User: The target is the bacterial tRNA threonylcarbamoyladenosine biosynthesis protein TsaE.

Target sequence: MTITTHSAEKTKRVAADLAKTLRGGEVIALEGELGAGKTTFTQGLCEALGVTDTVTSPTFAIMNVYQGRFRVVHLDVYRLKSTREIAMLGLEDYLGAKDTVTLIEWPGAVDGVEWKPNATVRLASLSATDRTIEIDYGNGGRAVSTDDGDDGGTDALA

Starting minibinder: GPHYPVQLIFPVPPTKQHVADAYEEFPEAVDPAVYRQLQATDDEQEIKRLIFILNQQFDRWVEENQ

The two are predicted to dock like this:
Amino acid sequence: MTITTHSAEKTKRVAADLAKTLRGGEVIALEGELGAGKTTFTQGLCEALGVTDTVTSPTFAIMNVYQGRFRVVHLDVYRLKSTREIAMLGLEDYLGAKDTVTLIEWPGAVDGVEWKPNATVRLASLSATDRTIEIDYGNGGRAVSTDDGDDGGTDALA
Amino acid sequence: GPHYPVQLIFPVPPTKQHVADAYEEFPEAVDPAVYRQLQATDDEQEIKRLIFILNQQFDRWVEENQ
């Protein structure tokens, strides 16, 4: 699914619509160049989940943790050099936890790490104000499973 | 702590080298005085506060330049 947006507010609305589908435990990959709208998208998602803290890029922090309807772990692995550095983040308590949603910027930065995202959000700049947002429910996503046996493979929004 | 509205909590703090690498890529995005304070301190709480400031400056710079 590909959506064109003409403002930050509309980018946040797309993120809010994604937030309605979340049940807890999701891993979401965020892809896009600097300024493509990843932080704006994350702000919209967090806002829809009831996060009241200031949401900022994890560029200098590597990982930010917020609390709303779910715990939101927002991380940027661009500057990490190895699987050892990834392991040092201690993500085993977060990834897949039912009370947690994890957002990963630059998921392909470190070879040998398999994130298994439920969805990949690809943002691109078309102009100063226009973005494209592509949402792909990937191999780990519930929406693409044919053997789930549940009502169409995706649980109802909570 | 008992509340998770605080985004300054890092499970594993970034190393000063990770912060230096980010600063070198985006030197115009942040106040070099804040970066120098960060490099001069070993106090964990001060490090967390300074990293939060750097990220807020970075976000503003991105908005103004993208």

Model: Every structure and binding outcome here is a computed prediction, with no experiment behind it.

User: What does A22E do to the binder?

Model: It is predicted to impair binding. Ala22, in the binder's first helix, rests against the target's Phe60 and Arg79, but with glutamate the model finds no reliable placement for the binder. A charged group may fit poorly beside the aromatic ring, even with an arginine nearby. The starting design remains the parent, the one on which further replacements are made.

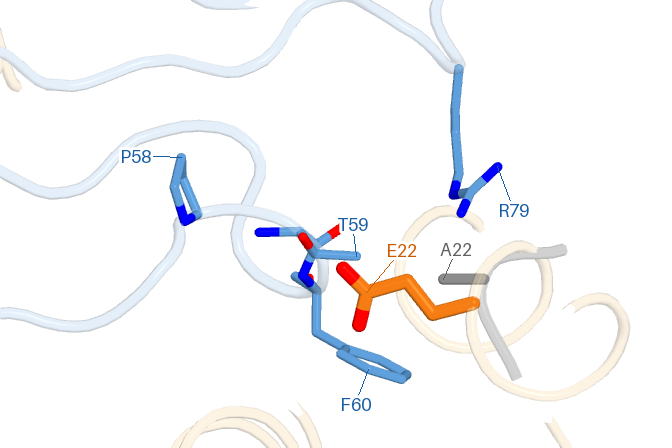
A22E laid onto the parent's pose near target Phe60 and Arg79, with the old side chain gray, the new one orange and target residues blue. In every panel, a dashed line is a polar contact in that particular model; the text counts only contacts that most of the models share.

User: What about Q7E, F10L and A22V together?

Model: This design scores far above the parent and takes its place. Val22 keeps alanine's contacts with target Phe60 and Arg79 while offering more nonpolar surface. In the binder's opening loop, Leu10 reaches target Ala61 where phenylalanine had no stable partner, and Glu7 gives up glutamine's faint touch on target Val65. The pose also shifts: binder Ile9 forms a backbone hydrogen bond with target Val65, and binder Pro11 and Val12 meet target Val65 and Met63, respectively. No single replacement can take the credit.

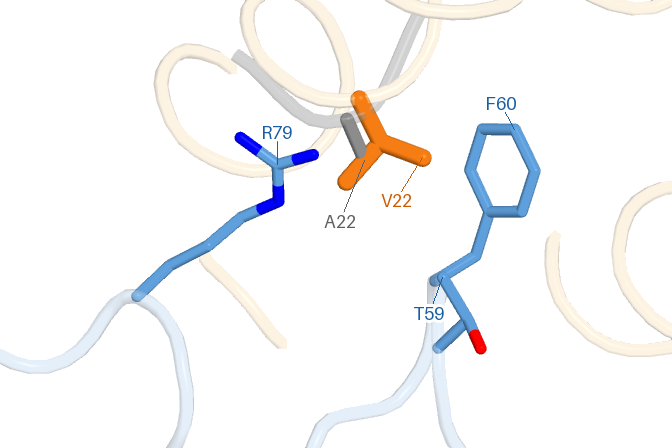
A22V beside target Thr59, Phe60 and Arg79.

User: And F58W?

Model: By the model, it is much less likely to bind. Phe58, in the binder's third helix, sits against target Leu34, Thr59 and Phe60. Tryptophan keeps these neighbors and adds a hydrogen bond to Thr59, but the binder's opening loop loses its contacts with target Val65 and Ala61. The larger ring may disturb how the whole binder sits.

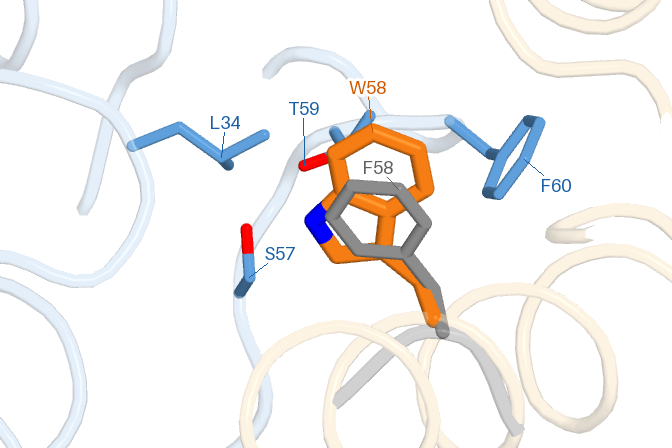
F58W among target Leu34, Ser57, Thr59 and Phe60.

User: How does T15V fare?

Model: It is predicted to improve binding and is carried forward. Neither threonine nor valine at this first-helix position has a lasting contact with the target, so any effect is presumably indirect. The binder's opening loop changes register: Pro5 takes over from Ile9 the backbone hydrogen bond to target Val65 and lies against target Tyr66, while binder Val6 replaces Leu10 against target Ala61.

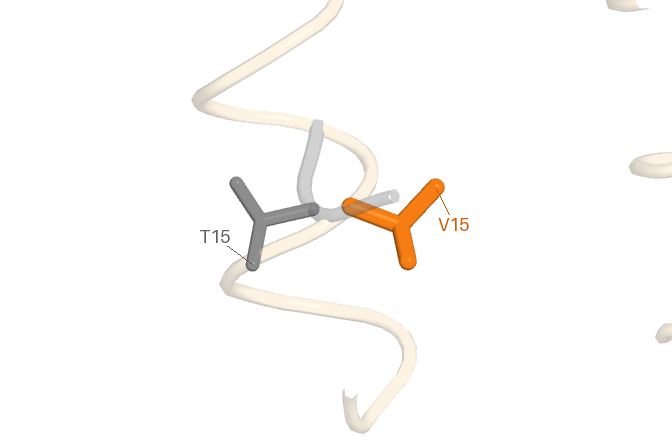
T15V, with no target residue close enough to be drawn.

User: What happens with N55V?

Model: The design falls far below the parent. Asn55, in the binder's third helix, hydrogen-bonds to the backbone of target Ser57 and Phe60. Valine still touches this loop, but its side chain cannot make those bonds, which probably leaves polar backbone groups covered and without a partner.

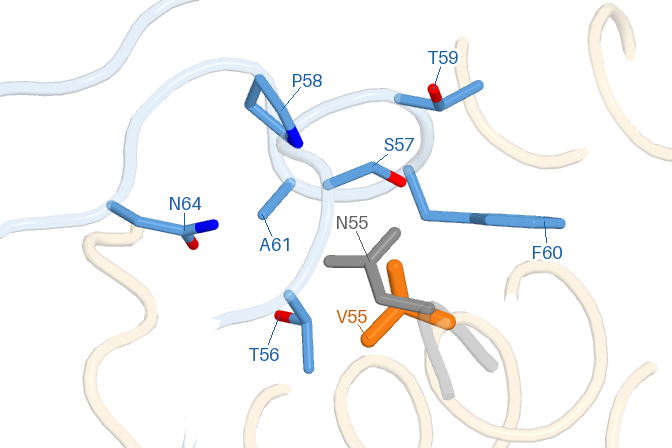
N55V beside the target's Thr56 to Ala61 loop.

User: Does I51V make a difference?

Model: Yes, the model rates it less likely to bind. Both side chains at this third-helix position touch target Phe60 and Ala61, so the contacts alone don't explain the loss. Valine, one carbon smaller, may fill the space less snugly.

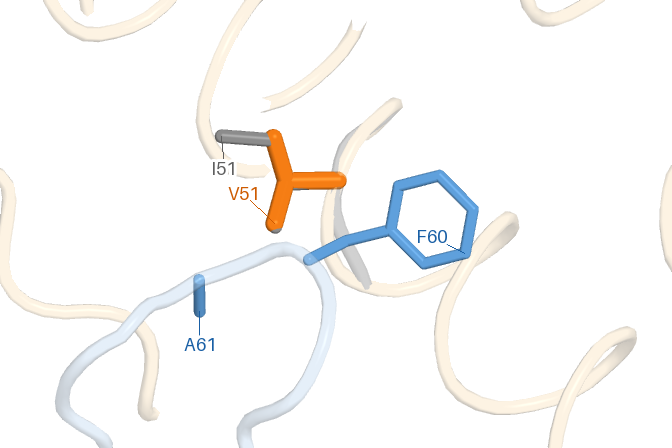
I51V against target Phe60 and Ala61.

User: And E25D?

Model: It scores about level with the parent, which is retained. Aspartate preserves the salt bridge that Glu25, in the binder's first helix, makes with target Arg79. Either length of acidic side chain appears to serve.

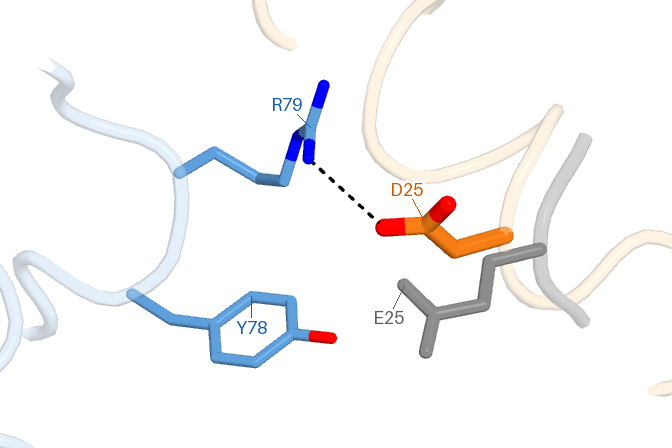
E25D near target Tyr78 and Arg79.

User: What comes of combining I9L, I51R and D59N?

Model: The combination is predicted to impair binding severely, and no dependable pose emerges. In the parent, Ile9 touches target Ile62, Met63 and Leu89, Ile51 lies against target Phe60 and Ala61, and Asp59 hydrogen-bonds to target Ser57. Putting a charged arginine into the nonpolar site at binder position 51 is a plausible cause, but the replacements cannot be separated.

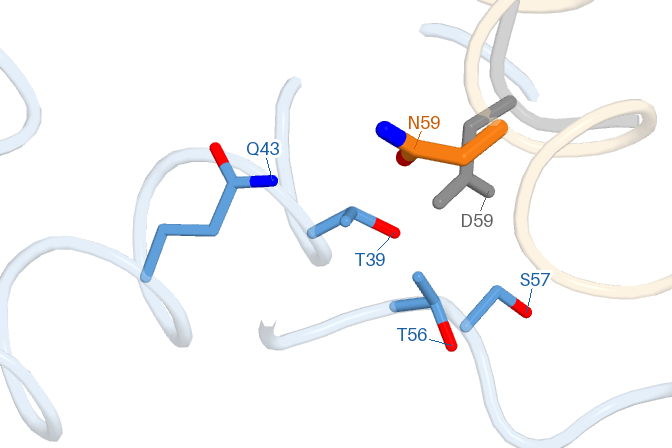
D59N near target Thr39, Gln43, Thr56 and Ser57.

User: How about N55F?

Model: This design is far less likely to bind, by the model, which cannot place it with any certainty. Like valine, phenylalanine lacks the groups with which binder Asn55 bonds to the backbone of target Ser57 and Phe60. Its bulk may also crowd that loop.

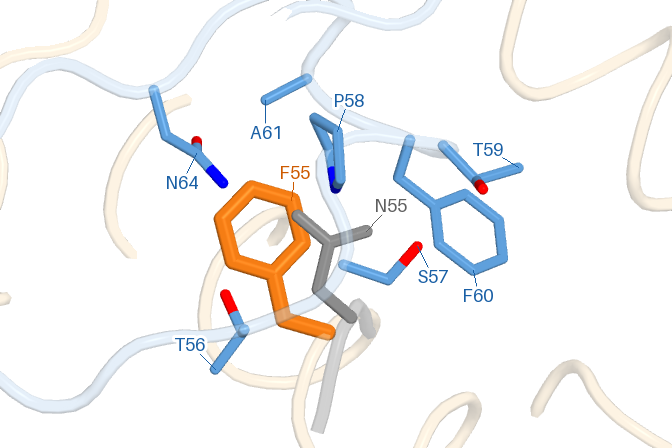
N55F alongside target residues Thr56 to Ala61 and Asn64.

User: What do I9V, E25R and F26M do together?

Model: They score below the parent. Binder Val9 keeps target Met63 and Leu89 but no longer reaches Ile62. Binder Arg25 trades the salt bridge with target Arg79 for a close approach of positive charges, and binder Met26 fails to hold phenylalanine's contact with target Leu34. Each gives something up, so any of them could contribute.

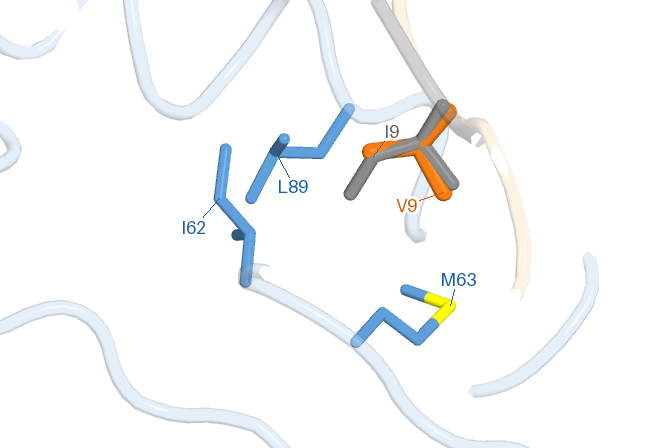
I9V near target Ile62, Met63 and Leu89.

User: And F58A?

Model: Predicted binding is greatly impaired. The binder's Phe58 spans target Leu34, Thr59 and Phe60, whereas alanine reaches only Phe60. Together with the tryptophan result, this suggests a site that needs filling but tolerates little extra bulk.

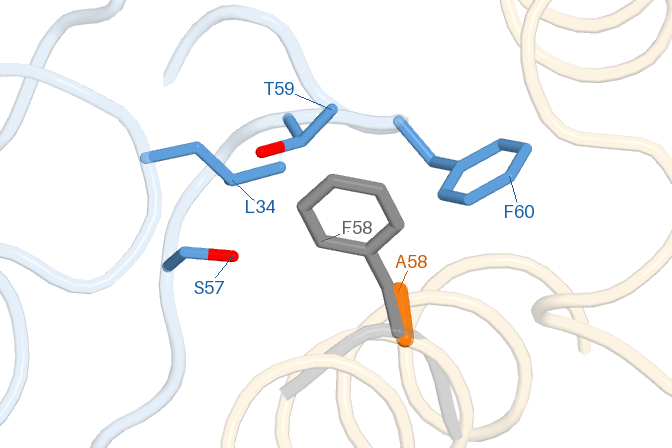
F58A with target Leu34, Ser57, Thr59 and Phe60.

User: What about E7D, F52M and F58Y?

Model: That design scores far below the parent. Binder Asp7 keeps the backbone hydrogen bond to target Met63 that Glu7 now makes, and Tyr58 has the same target neighbors as Phe58. Met52, in the binder's third helix, only grazes target Thr54, where phenylalanine sat against it. That weaker contact or an awkwardly placed tyrosine hydroxyl might matter, but such small contact changes don't account well for the size of the drop.

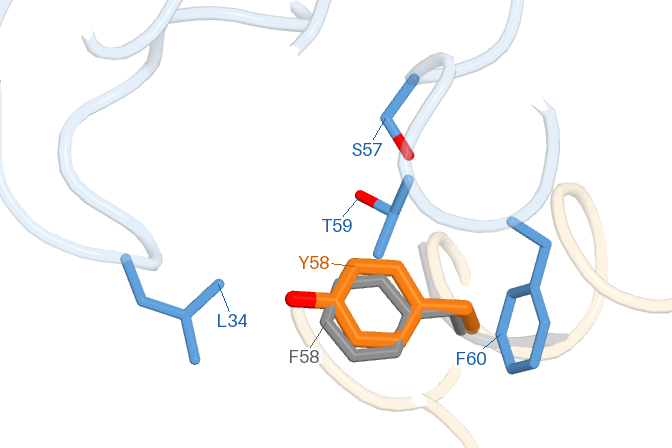
F58Y next to target Leu34, Ser57, Thr59 and Phe60.

User: How does N55D turn out?

Model: It is more likely to bind, by the model, and becomes the parent. Where binder Asn55 bonded to the backbone of target Ser57 and Phe60, aspartate bonds to that of Thr59, Phe60 and Ala61. A carboxylate is well suited to accepting hydrogen bonds from consecutive backbone NH groups, which probably explains the gain. Elsewhere, binder His18 gains a bond to the backbone of target Phe60 and binder Pro5 meets target Asp53 and Asn64, although binder Asp59 loses some of its hold on target Thr56 and Ser57.

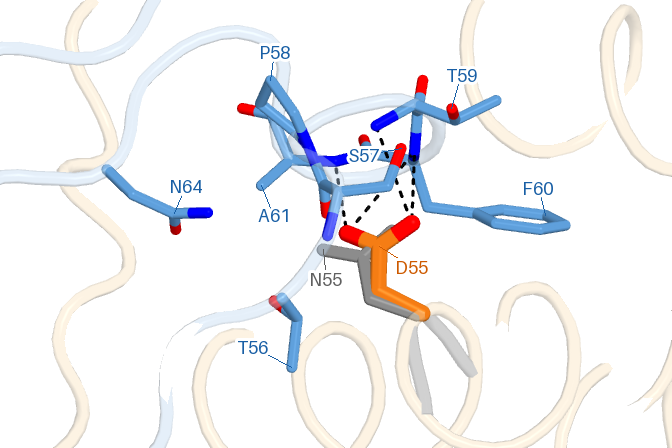
N55D beside target Ser57, Pro58, Thr59, Phe60 and Ala61.

User: What is the effect of D21R?

Model: Predicted binding is essentially unchanged, so the parent stays. Asp21, in the binder's first helix, only brushes target Arg79, while arginine forms a salt bridge with target Glu85. Losses elsewhere may offset this, including binder Val22's contact with target Arg79 and binder Gln66's hydrogen bond to target Arg131.

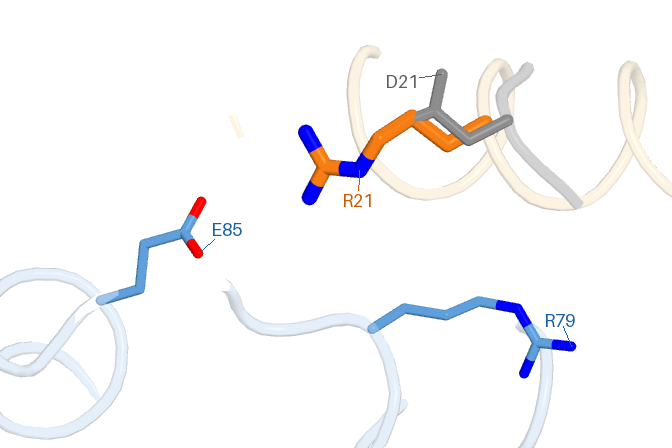
D21R near target Arg79 and Glu85.

User: And F52S, F58P and D59E together?

Model: They make binding far less likely, by the model, and leave no trustworthy pose. In the parent, Phe52 touches target Thr54 and Thr56, Phe58 lies against target Leu34, Thr59 and Phe60, and Asp59 bonds to the backbone of target Ser57. Both aromatic rings are removed, and proline may distort the binder's third helix, though the blame cannot be apportioned.

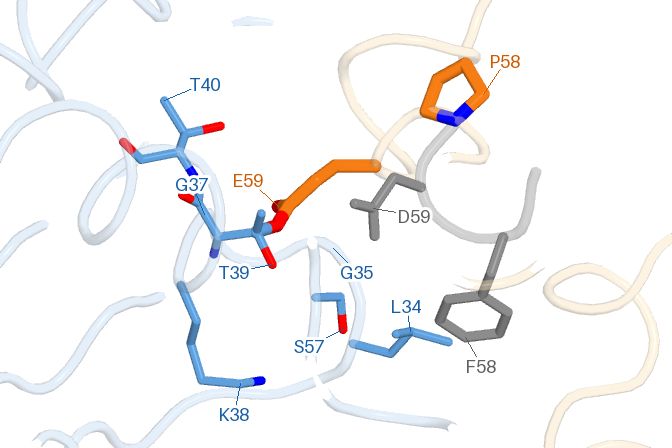
D59E and F58P near target Leu34, Gly35, Thr39 and Ser57.

User: What does E7K do?

Model: It scores about the same as the parent and is not kept. Like glutamate, lysine in this binder loop touches target Met63 and Val65 and makes a backbone-to-backbone hydrogen bond with Met63. That bond uses no side-chain atoms, which may be why reversing the charge matters so little.

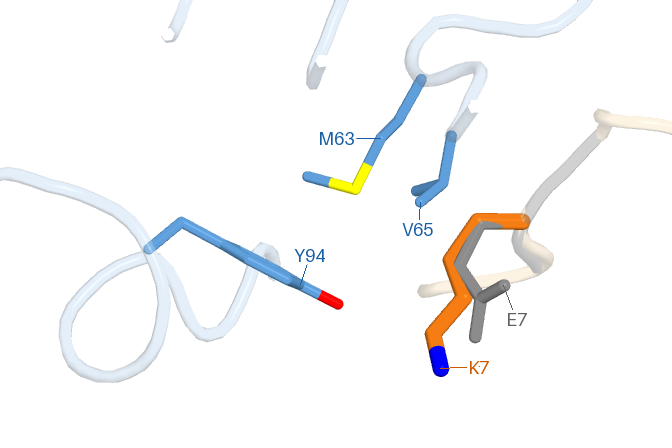
E7K near target Met63, Val65 and Tyr94.

User: How about Q66R?

Model: By the model, it is about as likely to bind as the parent, which stands. The binder's terminal Gln66 hydrogen-bonds to target Arg131. Arginine bonds instead to the backbone of target Ala128 but brings its positive charge close to Arg131, so the effects may cancel.

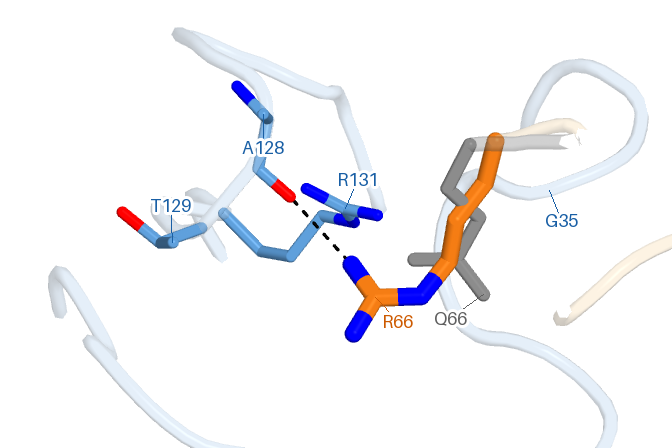
Q66R near target Ala128 and Arg131.

User: And Y23V?

Model: It is predicted neither to improve nor to impair binding, and is left out. Tyr23, in the binder's first helix, makes only glancing contact with target Phe60, while valine settles against it. That ring is already well surrounded, so further contact may add little.

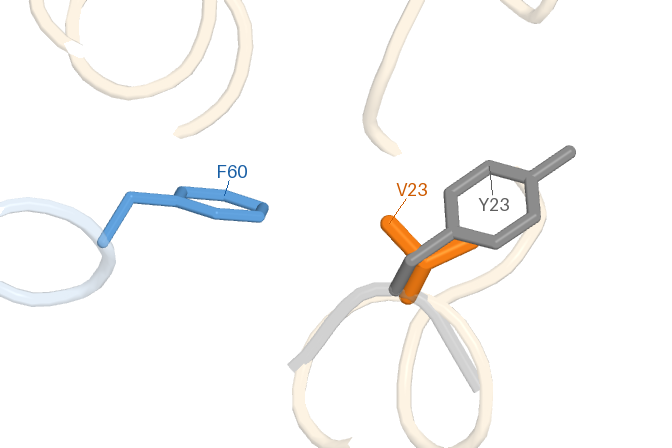
Y23V beside target Phe60.

User: What happens with D55M, D59E and Q66K?

Model: The design scores far below the parent. Binder Met55 touches target Ala61 and Asn64 but makes none of aspartate's hydrogen bonds to the target backbone. Binder Glu59 leaves target Ser57 for Thr39, and binder Lys66 swaps a hydrogen bond to target Arg131 for a like-charge encounter. The loss at position 55 echoes the valine and phenylalanine results, though this design does not isolate it.

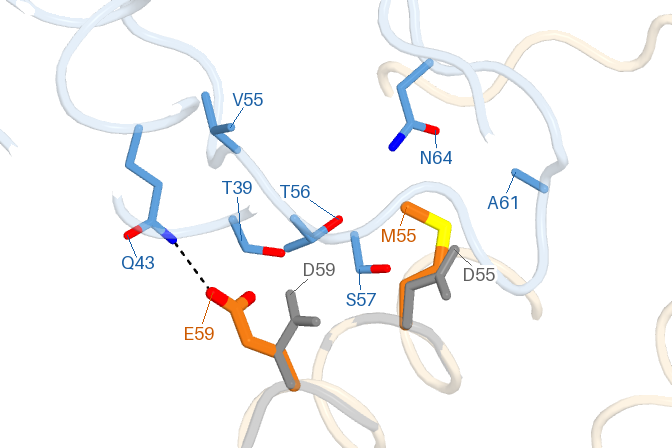
D55M and D59E near target Thr39, Ser57, Ala61 and Asn64.

User: Which design is best overall, and what does this target want from a binder?

Model: The best carries Q7E, F10L, T15V, A22V and N55D. It scores far above the starting design, and its interface is predicted with confidence.

Final sequence: GPHYPVELILPVPPVKQHVADVYEEFPEAVDPAVYRQLQATDDEQEIKRLIFILDQQFDRWVEENQ

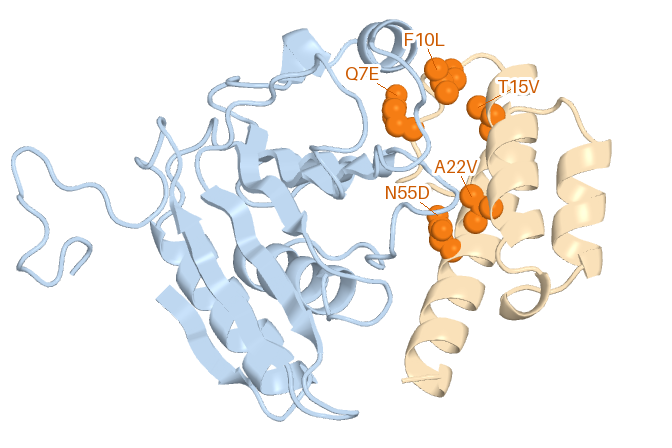
The whole final complex, with the target pale blue, the binder pale orange and side chains that differ from the start as orange spheres.

The predictions favor a binder built around the target's Ser57 to Ala61 loop. Binder position 55 needs a small hydrogen-bond acceptor facing that backbone, with aspartate preferred over asparagine, and binder Asp59 adds a bond to the backbone of target Ser57. Nonpolar binder side chains surround target Phe60, among them Val19, Val22, Val30, Ile51, Leu54 and Phe58. Fit appears important: isoleucine is favored over valine at 51, and phenylalanine over both alanine and tryptophan at 58, where it also reaches target Leu34.

Around this core, the favored design pairs the backbone of its Pro5 and Glu7 with target Val65 and Met63, and sets its Ile9 and Leu10 against target Leu89 and Met88. Either acidic residue serves at binder position 25, opposite target Arg79, and valine is preferred to threonine at 15 despite making no steady contact. Binder positions 7, 21, 23 and 66 each tolerate a quite different side chain.

The predictions argue against nonpolar residues at binder position 55, glutamate at 22, and shrinking or enlarging Phe58. Less certainly, since these appear only in combinations, they also discourage arginine at binder positions 25 and 51 and removing the rings of binder Phe26 and Phe52.